# Substitutions in a nanobody against a winged helix-turn-helix regulator

Target, a winged helix-turn-helix transcriptional regulator from Bacteroidales: MRTEPKPNQNRTKTEQKNQIIDLIRTNVLITRIELAKQLGLHESSVQRRLDALVREGRLHHIGPTNGGSWEVIE

Starting nanobody (VHH): QVQLQESGGGLVQAGGSLRLSCAASGTGSTFPIMGWYRQAPGKERELVAGIYSSGNARYADSVKSRFTISRDNAKNTVYLQMNSLKPEDTAVYYCAAIDERNQDYLYWGQGTQVTVSS

This is the structural model for those sequences.
Amino acid sequence: MRTEPKPNQNRTKTEQKNQIIDLIRTNVLITRIELAKQLGLHESSVQRRLDALVREGRLHHIGPTNGGSWEVIE
Amino acid sequence: QVQLQESGGGLVQAGGSLRLSCAASGTGSTFPIMGWYRQAPGKERELVAGIYSSGNARYADSVKSRFTISRDNAKNTVYLQMNSLKPEDTAVYYCAAIDERNQDYLYWGQGTQVTVSS
């Protein structure tokens, strides 16, 4: 992975969401801060993508609203 | 604060079995996911298995059908039953967990050595 983020010019929100799914599938214990690091995104952007994935039924959120973890829905 | 304590490692012959345990402690702690990583000498640490508080489990391809992860939510304890062990399973095995209150931090145990001889 590159050490610096690639800004939004090369990736759509759909592509970012797909990357999040792949990272979680590969490492179910991945934290939100590690997702942000690997994707080169701010944590708030990662949180927005996670929220969208839950709304779309691609992730299941486990735990309290302001915490918890995410499971990929297959 | 959360503390993780592994047990059950050791030396075993190829084809044998081991059961690892990891107890998590901490007042008021709930762990939406717990799991196991391993690290062999000269290699990157890799996920072995994870288990959600629901009981749904996920496994690395290299250990599927041979390893079974389980948990006891009342005891905040996760287990790894390792069957049909191979020399390539030799590694330090680390318990890991996410506390629901801090989704940005991964807690780790100290590790337990598993050595599989042929």
């Amino acid at each position: 992975m590159r050490t610096e983020p690639k800004p939004n010019q090369n990736r759509t929100k759909t592509e970012q969401k797909n990357q999040i799914i792949d990272l979680i599938r590969t490492n179910v214990l991945i934290t939100r801060i590690e997702l942000a690091k690997q994707l080169g995104l701010h944590e708030s952007s990662v949180q927005r993508r996670l929220d969208a994935l839950v709304r779309e039924g691609r992730l299941h959120h486990i735990g309290p609203t302001n915490g918890g973890s995410w499971e990929v829905i297959e | 604060q959360v503390q993780l304590q592994e047990s059950g490692g050791g030396l075993v012959q190829a084809g044998g079995s081991l059961r690892l345990s990891c107890a998590a402690s901490g007042t008021g702690s709930t762990f939406p996911i717990m799991g196991w990583y391993r690290q062999a000498p000269g290699k990157e640490r890799e996920l072995v298995a994870g288990i959600y508080s629901s009981g749904n489990a996920r496994y690395a391809d290299s250990v599927k059908s041979r390893f079974t992860i389980s948990r006891d939510n009342a005891k905040n304890t996760v287990y790894l039953q390792m069957n049909s062990l191979k020399p390539e399973d030799t590694a330090v095995y680390y318990c890991a967990a996410i506390d629901e209150r801090n989704q940005d931090y991964l807690y780790w145990g100290q590790g337990t050595q598993v050595t599989v001889s042929s």

The site includes the target's N27–L29 loop, strand residues I62 and S69–V72, the loop around G68, and helical R32 and I33. The binder meets it with its framework and all three complementarity-determining regions (CDRs). Numbering runs sequentially along each chain and follows no antibody scheme.

All structures and changes in binding here are predictions, not measurements. Each variant makes substitutions in the template, the best binder so far, and is compared with it.

## G35R

Problem: What happens when G35R puts arginine in place of a CDR1 glycine?

Solution: The calculation strongly disfavors it and finds no reliable pose. G35 only grazes target L29, and a long, charged side chain probably fits poorly beside that leucine.

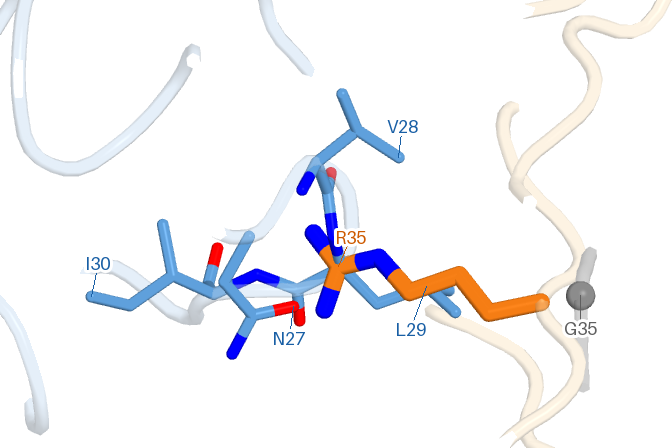
G35R overlaid on the template's pose near target N27–I30, with the old residue gray, the new one orange and the target blue. The close-ups each come from a single predicted structure, whose polar contacts are dashed; the text counts only contacts that most of the models share.

## R58L and A97L

Problem: How do two leucines fare, R58L in CDR2 and A97L in CDR3?

Solution: The pair is strongly disfavored. L58 still rests against target V28 but loses arginine's salt bridge to target E71 and hydrogen bond to the target V72 backbone. Binder position 97 brushes target L29 either way. The lost polar contacts are a plausible cause, though this variant cannot separate the substitutions.

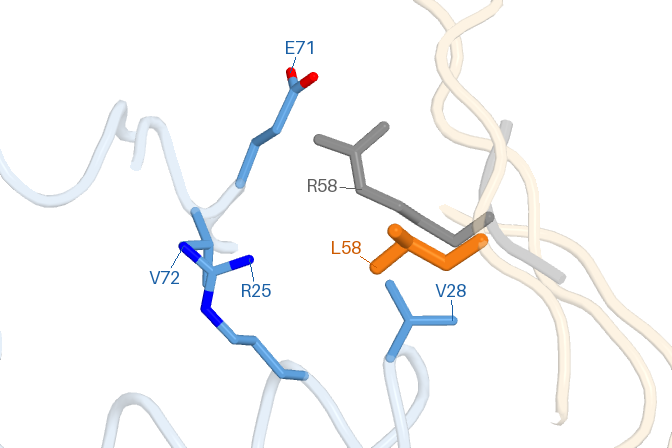
R58L beside target V28, E71 and V72.

## E100S

Problem: What follows when E100S shortens a CDR3 side chain and removes its charge?

Solution: The calculation disfavors it. Both residues touch target P64 and form a backbone-to-backbone hydrogen bond with target G68, so the contacts leave the result unexplained.

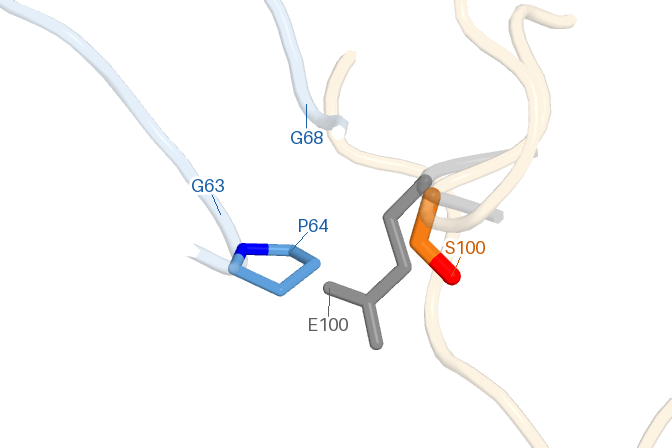
E100S near target G63, P64 and G68.

## I33F and I98M

Problem: What comes of replacing two binder isoleucines, with I33F in CDR1 and I98M in CDR3?

Solution: This variant is heavily disfavored and cannot be placed with confidence. In the template, binder I33 lies against target V28 and L29, and binder I98 shares that leucine. Both replacements remain hydrophobic, which suggests a problem of shape at one or both positions.

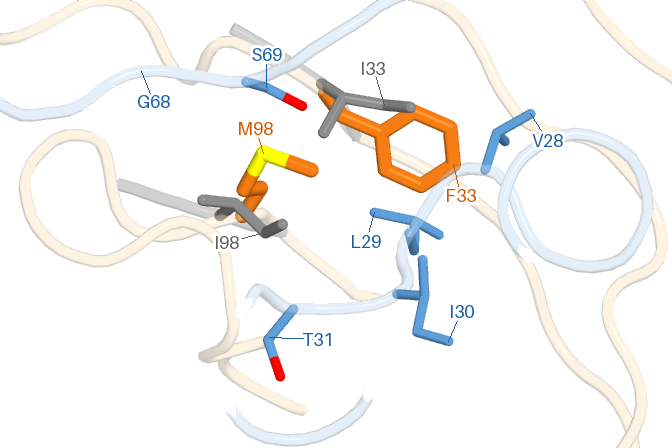
I33F and I98M overlaid on the template's pose near target V28–T31, G68 and S69.

## Y52D and R58Q

Problem: How does the design respond to Y52D and R58Q, both in CDR2?

Solution: The calculation strongly disfavors the pair, leaving the pose uncertain. Y52 covers target I62, W70 and E71 and hydrogen-bonds to the W70 backbone, while binder R58 pairs with E71. Losing both the ring and the positive charge, while adding an acid near that glutamate, may undermine this patch.

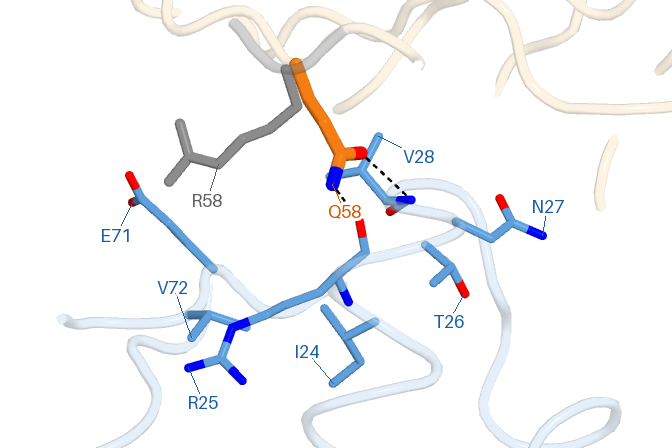
R58Q near target I24–V28, E71 and V72.

## R58L

Problem: What does the CDR2 substitution R58L do alone?

Solution: It is strongly disfavored even without A97L, and no dependable pose emerges. Leucine cannot reproduce arginine's polar contacts with target E71 and V72, so hydrophobic contact with target V28 appears insufficient.

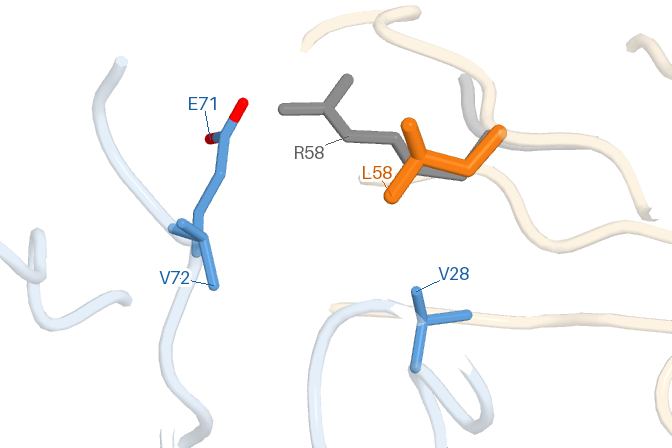
R58L with target V28, E71 and V72.

## D104W and L106E

Problem: What if CDR3 takes D104W and L106E together?

Solution: The calculation weighs heavily against them and settles on no clear pose. D104 forms a salt bridge with target R32 and a hydrogen bond to the target I33 backbone, despite lying near the target's acidic E43. Tryptophan removes the carboxylate, while L106E puts a charge where leucine meets target L29. Either could be responsible.

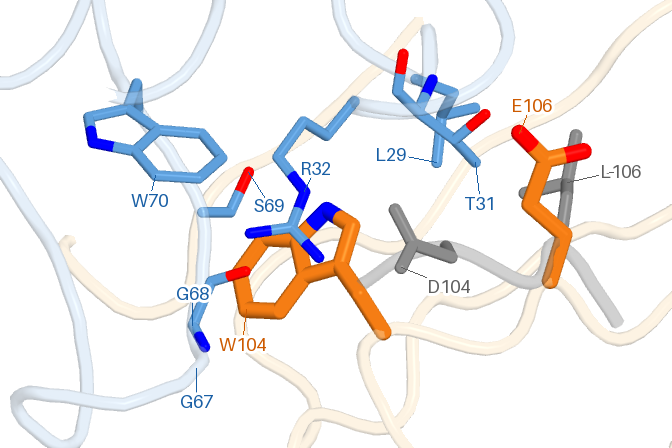
D104W and L106E overlaid on the template's pose near target L29, T31, R32 and W70.

## I33V

Problem: How does trimming one carbon from CDR1 with I33V affect the design?

Solution: The calculation favors it, and this variant becomes the template. V33 keeps the contacts with target V28 and L29, although framework Y37 stops packing against target N27. Valine may sit more comfortably here, but the contacts show no clear reason for the gain.

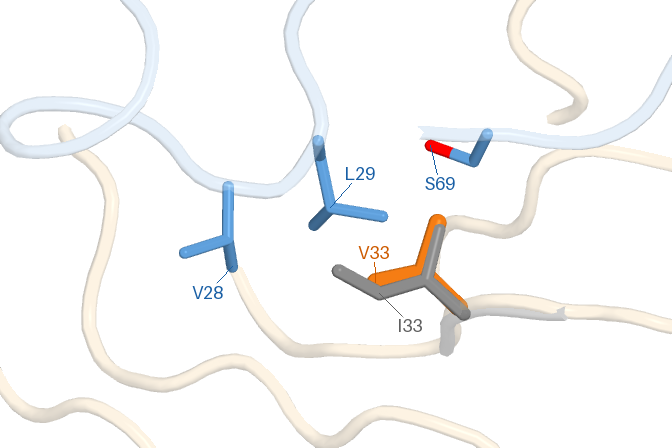
I33V beside target V28, L29 and S69.

## V33F

Problem: What does V33F do at the same CDR1 position?

Solution: It is strongly disfavored, with no trustworthy pose. Valine and isoleucine both fit against target V28 and L29, so the aromatic ring probably exceeds the available space.

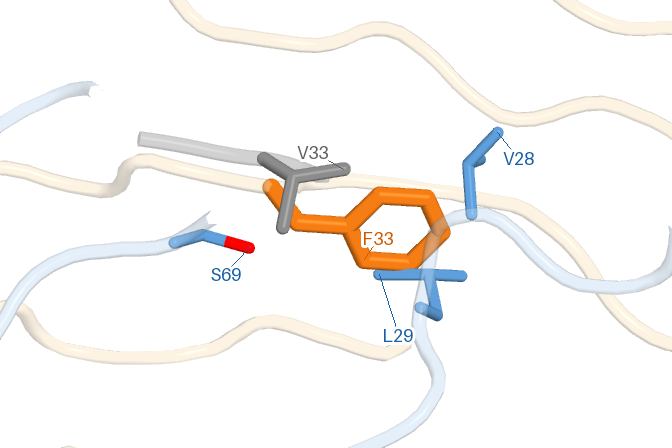
V33F overlaid on the template's pose near target V28, L29 and S69.

## E100S and Q103P

Problem: How does E100S fare alongside Q103P in CDR3?

Solution: The pair is favored by the calculation, and both join V33 in the template. S100 keeps the contacts with target P64 and G68. Like the glutamine it replaces, P103 lies against target R32, G67 and W70 and shares a backbone hydrogen bond with R32.

Proline restricts the backbone and may steady this loop shape. The earlier result for E100S points toward proline as the helpful change, but Q103P is not tested alone, so the gain belongs to the pair.

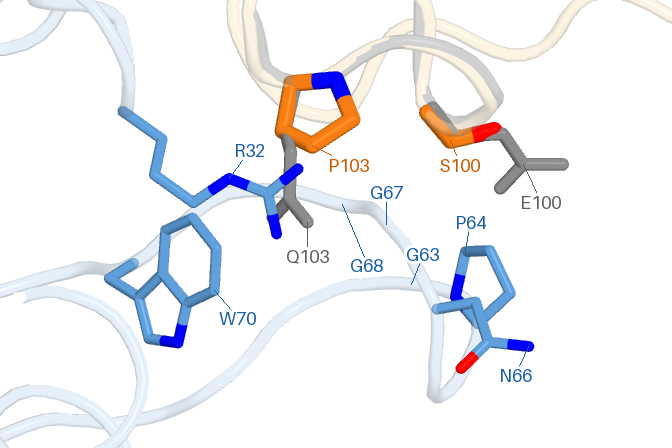
E100S and Q103P near target R32, P64, G67, G68 and W70.

## R58L and A97K

Problem: What results from combining R58L in CDR2 with A97K in CDR3?

Solution: The combination is strongly disfavored. In this template R58's only steady contact is with target V28, which leucine retains, and binder position 97 still just skims target L29. These contacts do not explain the drop, though it agrees with the other R58 replacements.

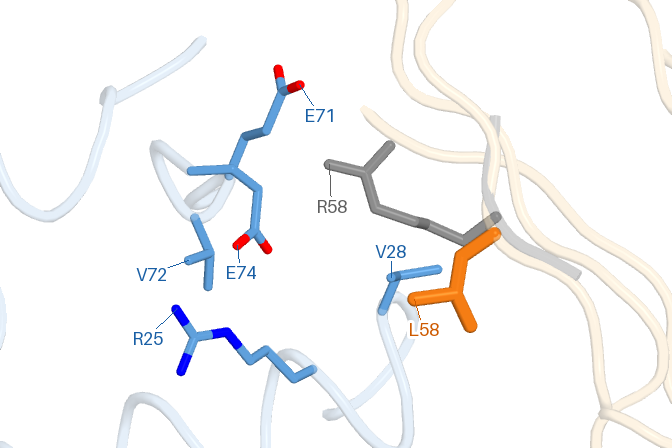
R58L near target V28, E71, V72 and E74.

## P103F

Problem: What happens when P103F brings an aromatic ring into CDR3?

Solution: The calculation strongly disfavors it. F103 still meets target R32, G67 and W70, but the backbone hydrogen bond to R32 disappears, and binder S100 loses contact with target P64. This suggests that the loop shifts.

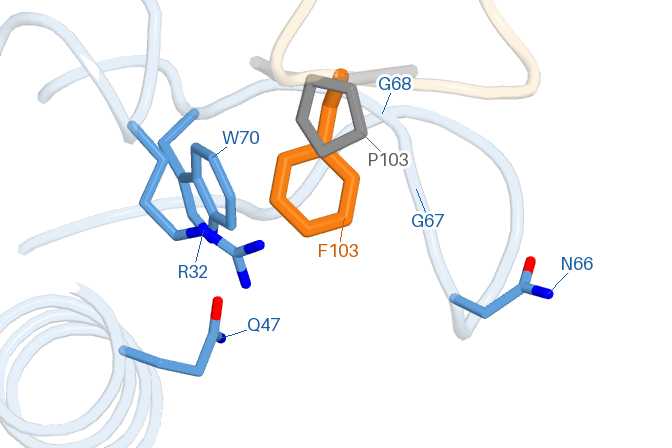
P103F beside target R32, G67 and W70.

## P103Y

Problem: How does tyrosine fare at that position, as P103Y?

Solution: It is disfavored relative to the template. Y103 trades proline's contacts, including the hydrogen bond, for packing against target G63, P64, G68 and S69. Binder P32, S100 and D104 lose their packing with target S69, P64 and R32, respectively. The ring seems to find a new seat at its neighbors' expense.

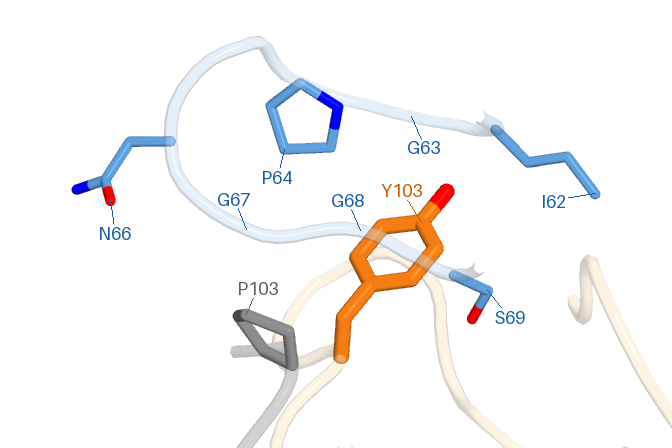
P103Y near target G63, P64, G68 and S69.

## Y52W

Problem: What is the effect of enlarging a CDR2 aromatic side chain with Y52W?

Solution: The calculation disfavors it. W52 retains contact with target V28, I62 and E71 and the hydrogen bond to the target W70 backbone, but no longer packs against W70. Tyrosine's shape apparently matches this surface better.

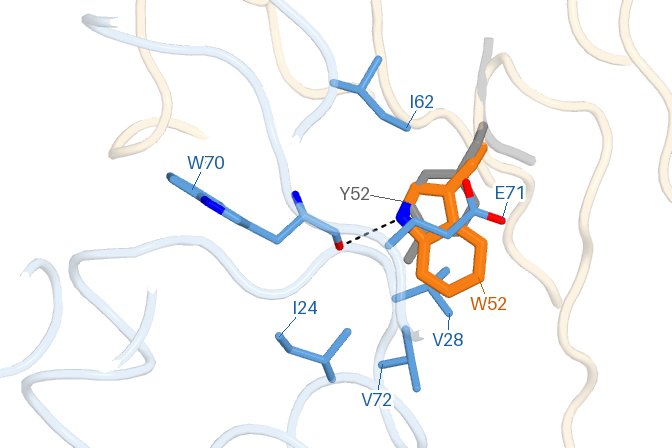
Y52W among target V28, I62, W70 and E71.

## G28D

Problem: What does G28D do by adding an acid to CDR1?

Solution: It is favored by the calculation and enters the template. Neither residue touches the target steadily, and binder P32 and S100 lose packing with target I62 and P64, respectively. The contacts do not account for the gain; an effect on loop shape or overall charge is possible.

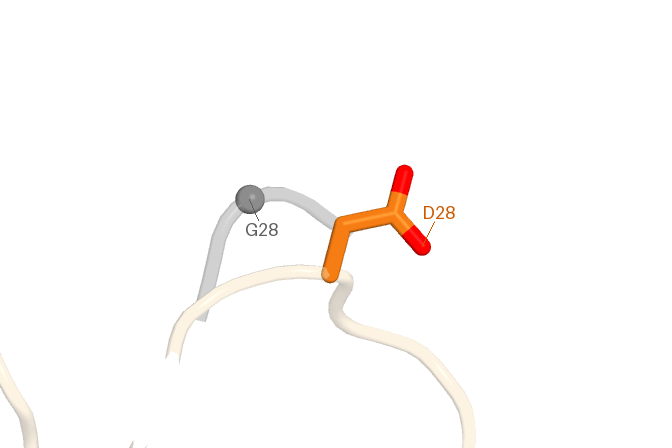
G28D, with no target residue close enough to be drawn.

## G50D and S53R

Problem: How do two new CDR2 charges, G50D and S53R, fare?

Solution: They are strongly disfavored, and no convincing pose is found. G50 and S53 lightly touch target V28 and I62, respectively. Larger, charged residues may be hard to accommodate beside these hydrophobic groups, though neither substitution can be blamed alone.

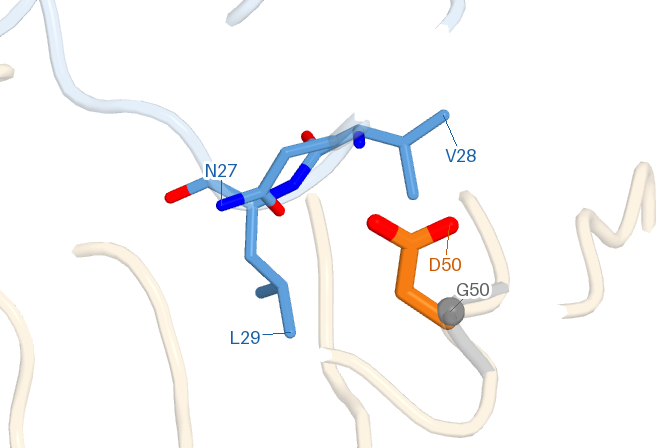
G50D overlaid on the template's pose near target N27, V28 and L29.

## G28D, I33V, E100S and Q103P together

The best design carries these four substitutions. The calculation strongly favors it over the start and predicts its interface confidently.

Final nanobody: QVQLQESGGGLVQAGGSLRLSCAASGTDSTFPVMGWYRQAPGKERELVAGIYSSGNARYADSVKSRFTISRDNAKNTVYLQMNSLKPEDTAVYYCAAIDSRNPDYLYWGQGTQVTVSS

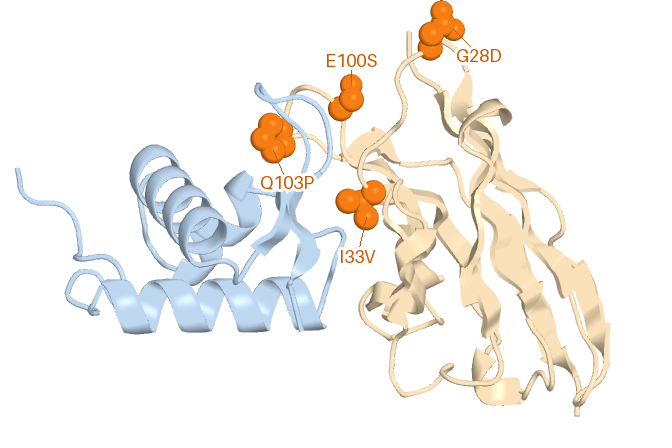
The final complex, with the target pale blue, the binder pale orange and side chains that differ from the start as orange spheres.

## What this target wants from a binder

Against target V28 and L29, the predictions favor compact hydrophobic residues. Binder position 33 does best with valine and poorly with phenylalanine, while binder L47 and I98 add contact with L29.

Along the target's W70–V72 strand, they favor binder Y52, which combines packing with a hydrogen bond, and R58, which in the final model forms a salt bridge with target E74. Binder Y37 and N56 hydrogen-bond to target N27 and E71, respectively, but no variant tests them.

In CDR3, they favor S100 with P103, whose backbones bond to target G68 and R32, while binder D104 supplies an acid for that arginine. Outside the contact surface, they prefer aspartate to glycine at binder position 28.

The predictions argue against replacing binder R58, placing aromatic rings at 33 or 103, or using tryptophan at 52 or arginine at 35. New charges at binder positions 50, 53, 97 and 106 also warrant caution, although that evidence comes only from paired substitutions.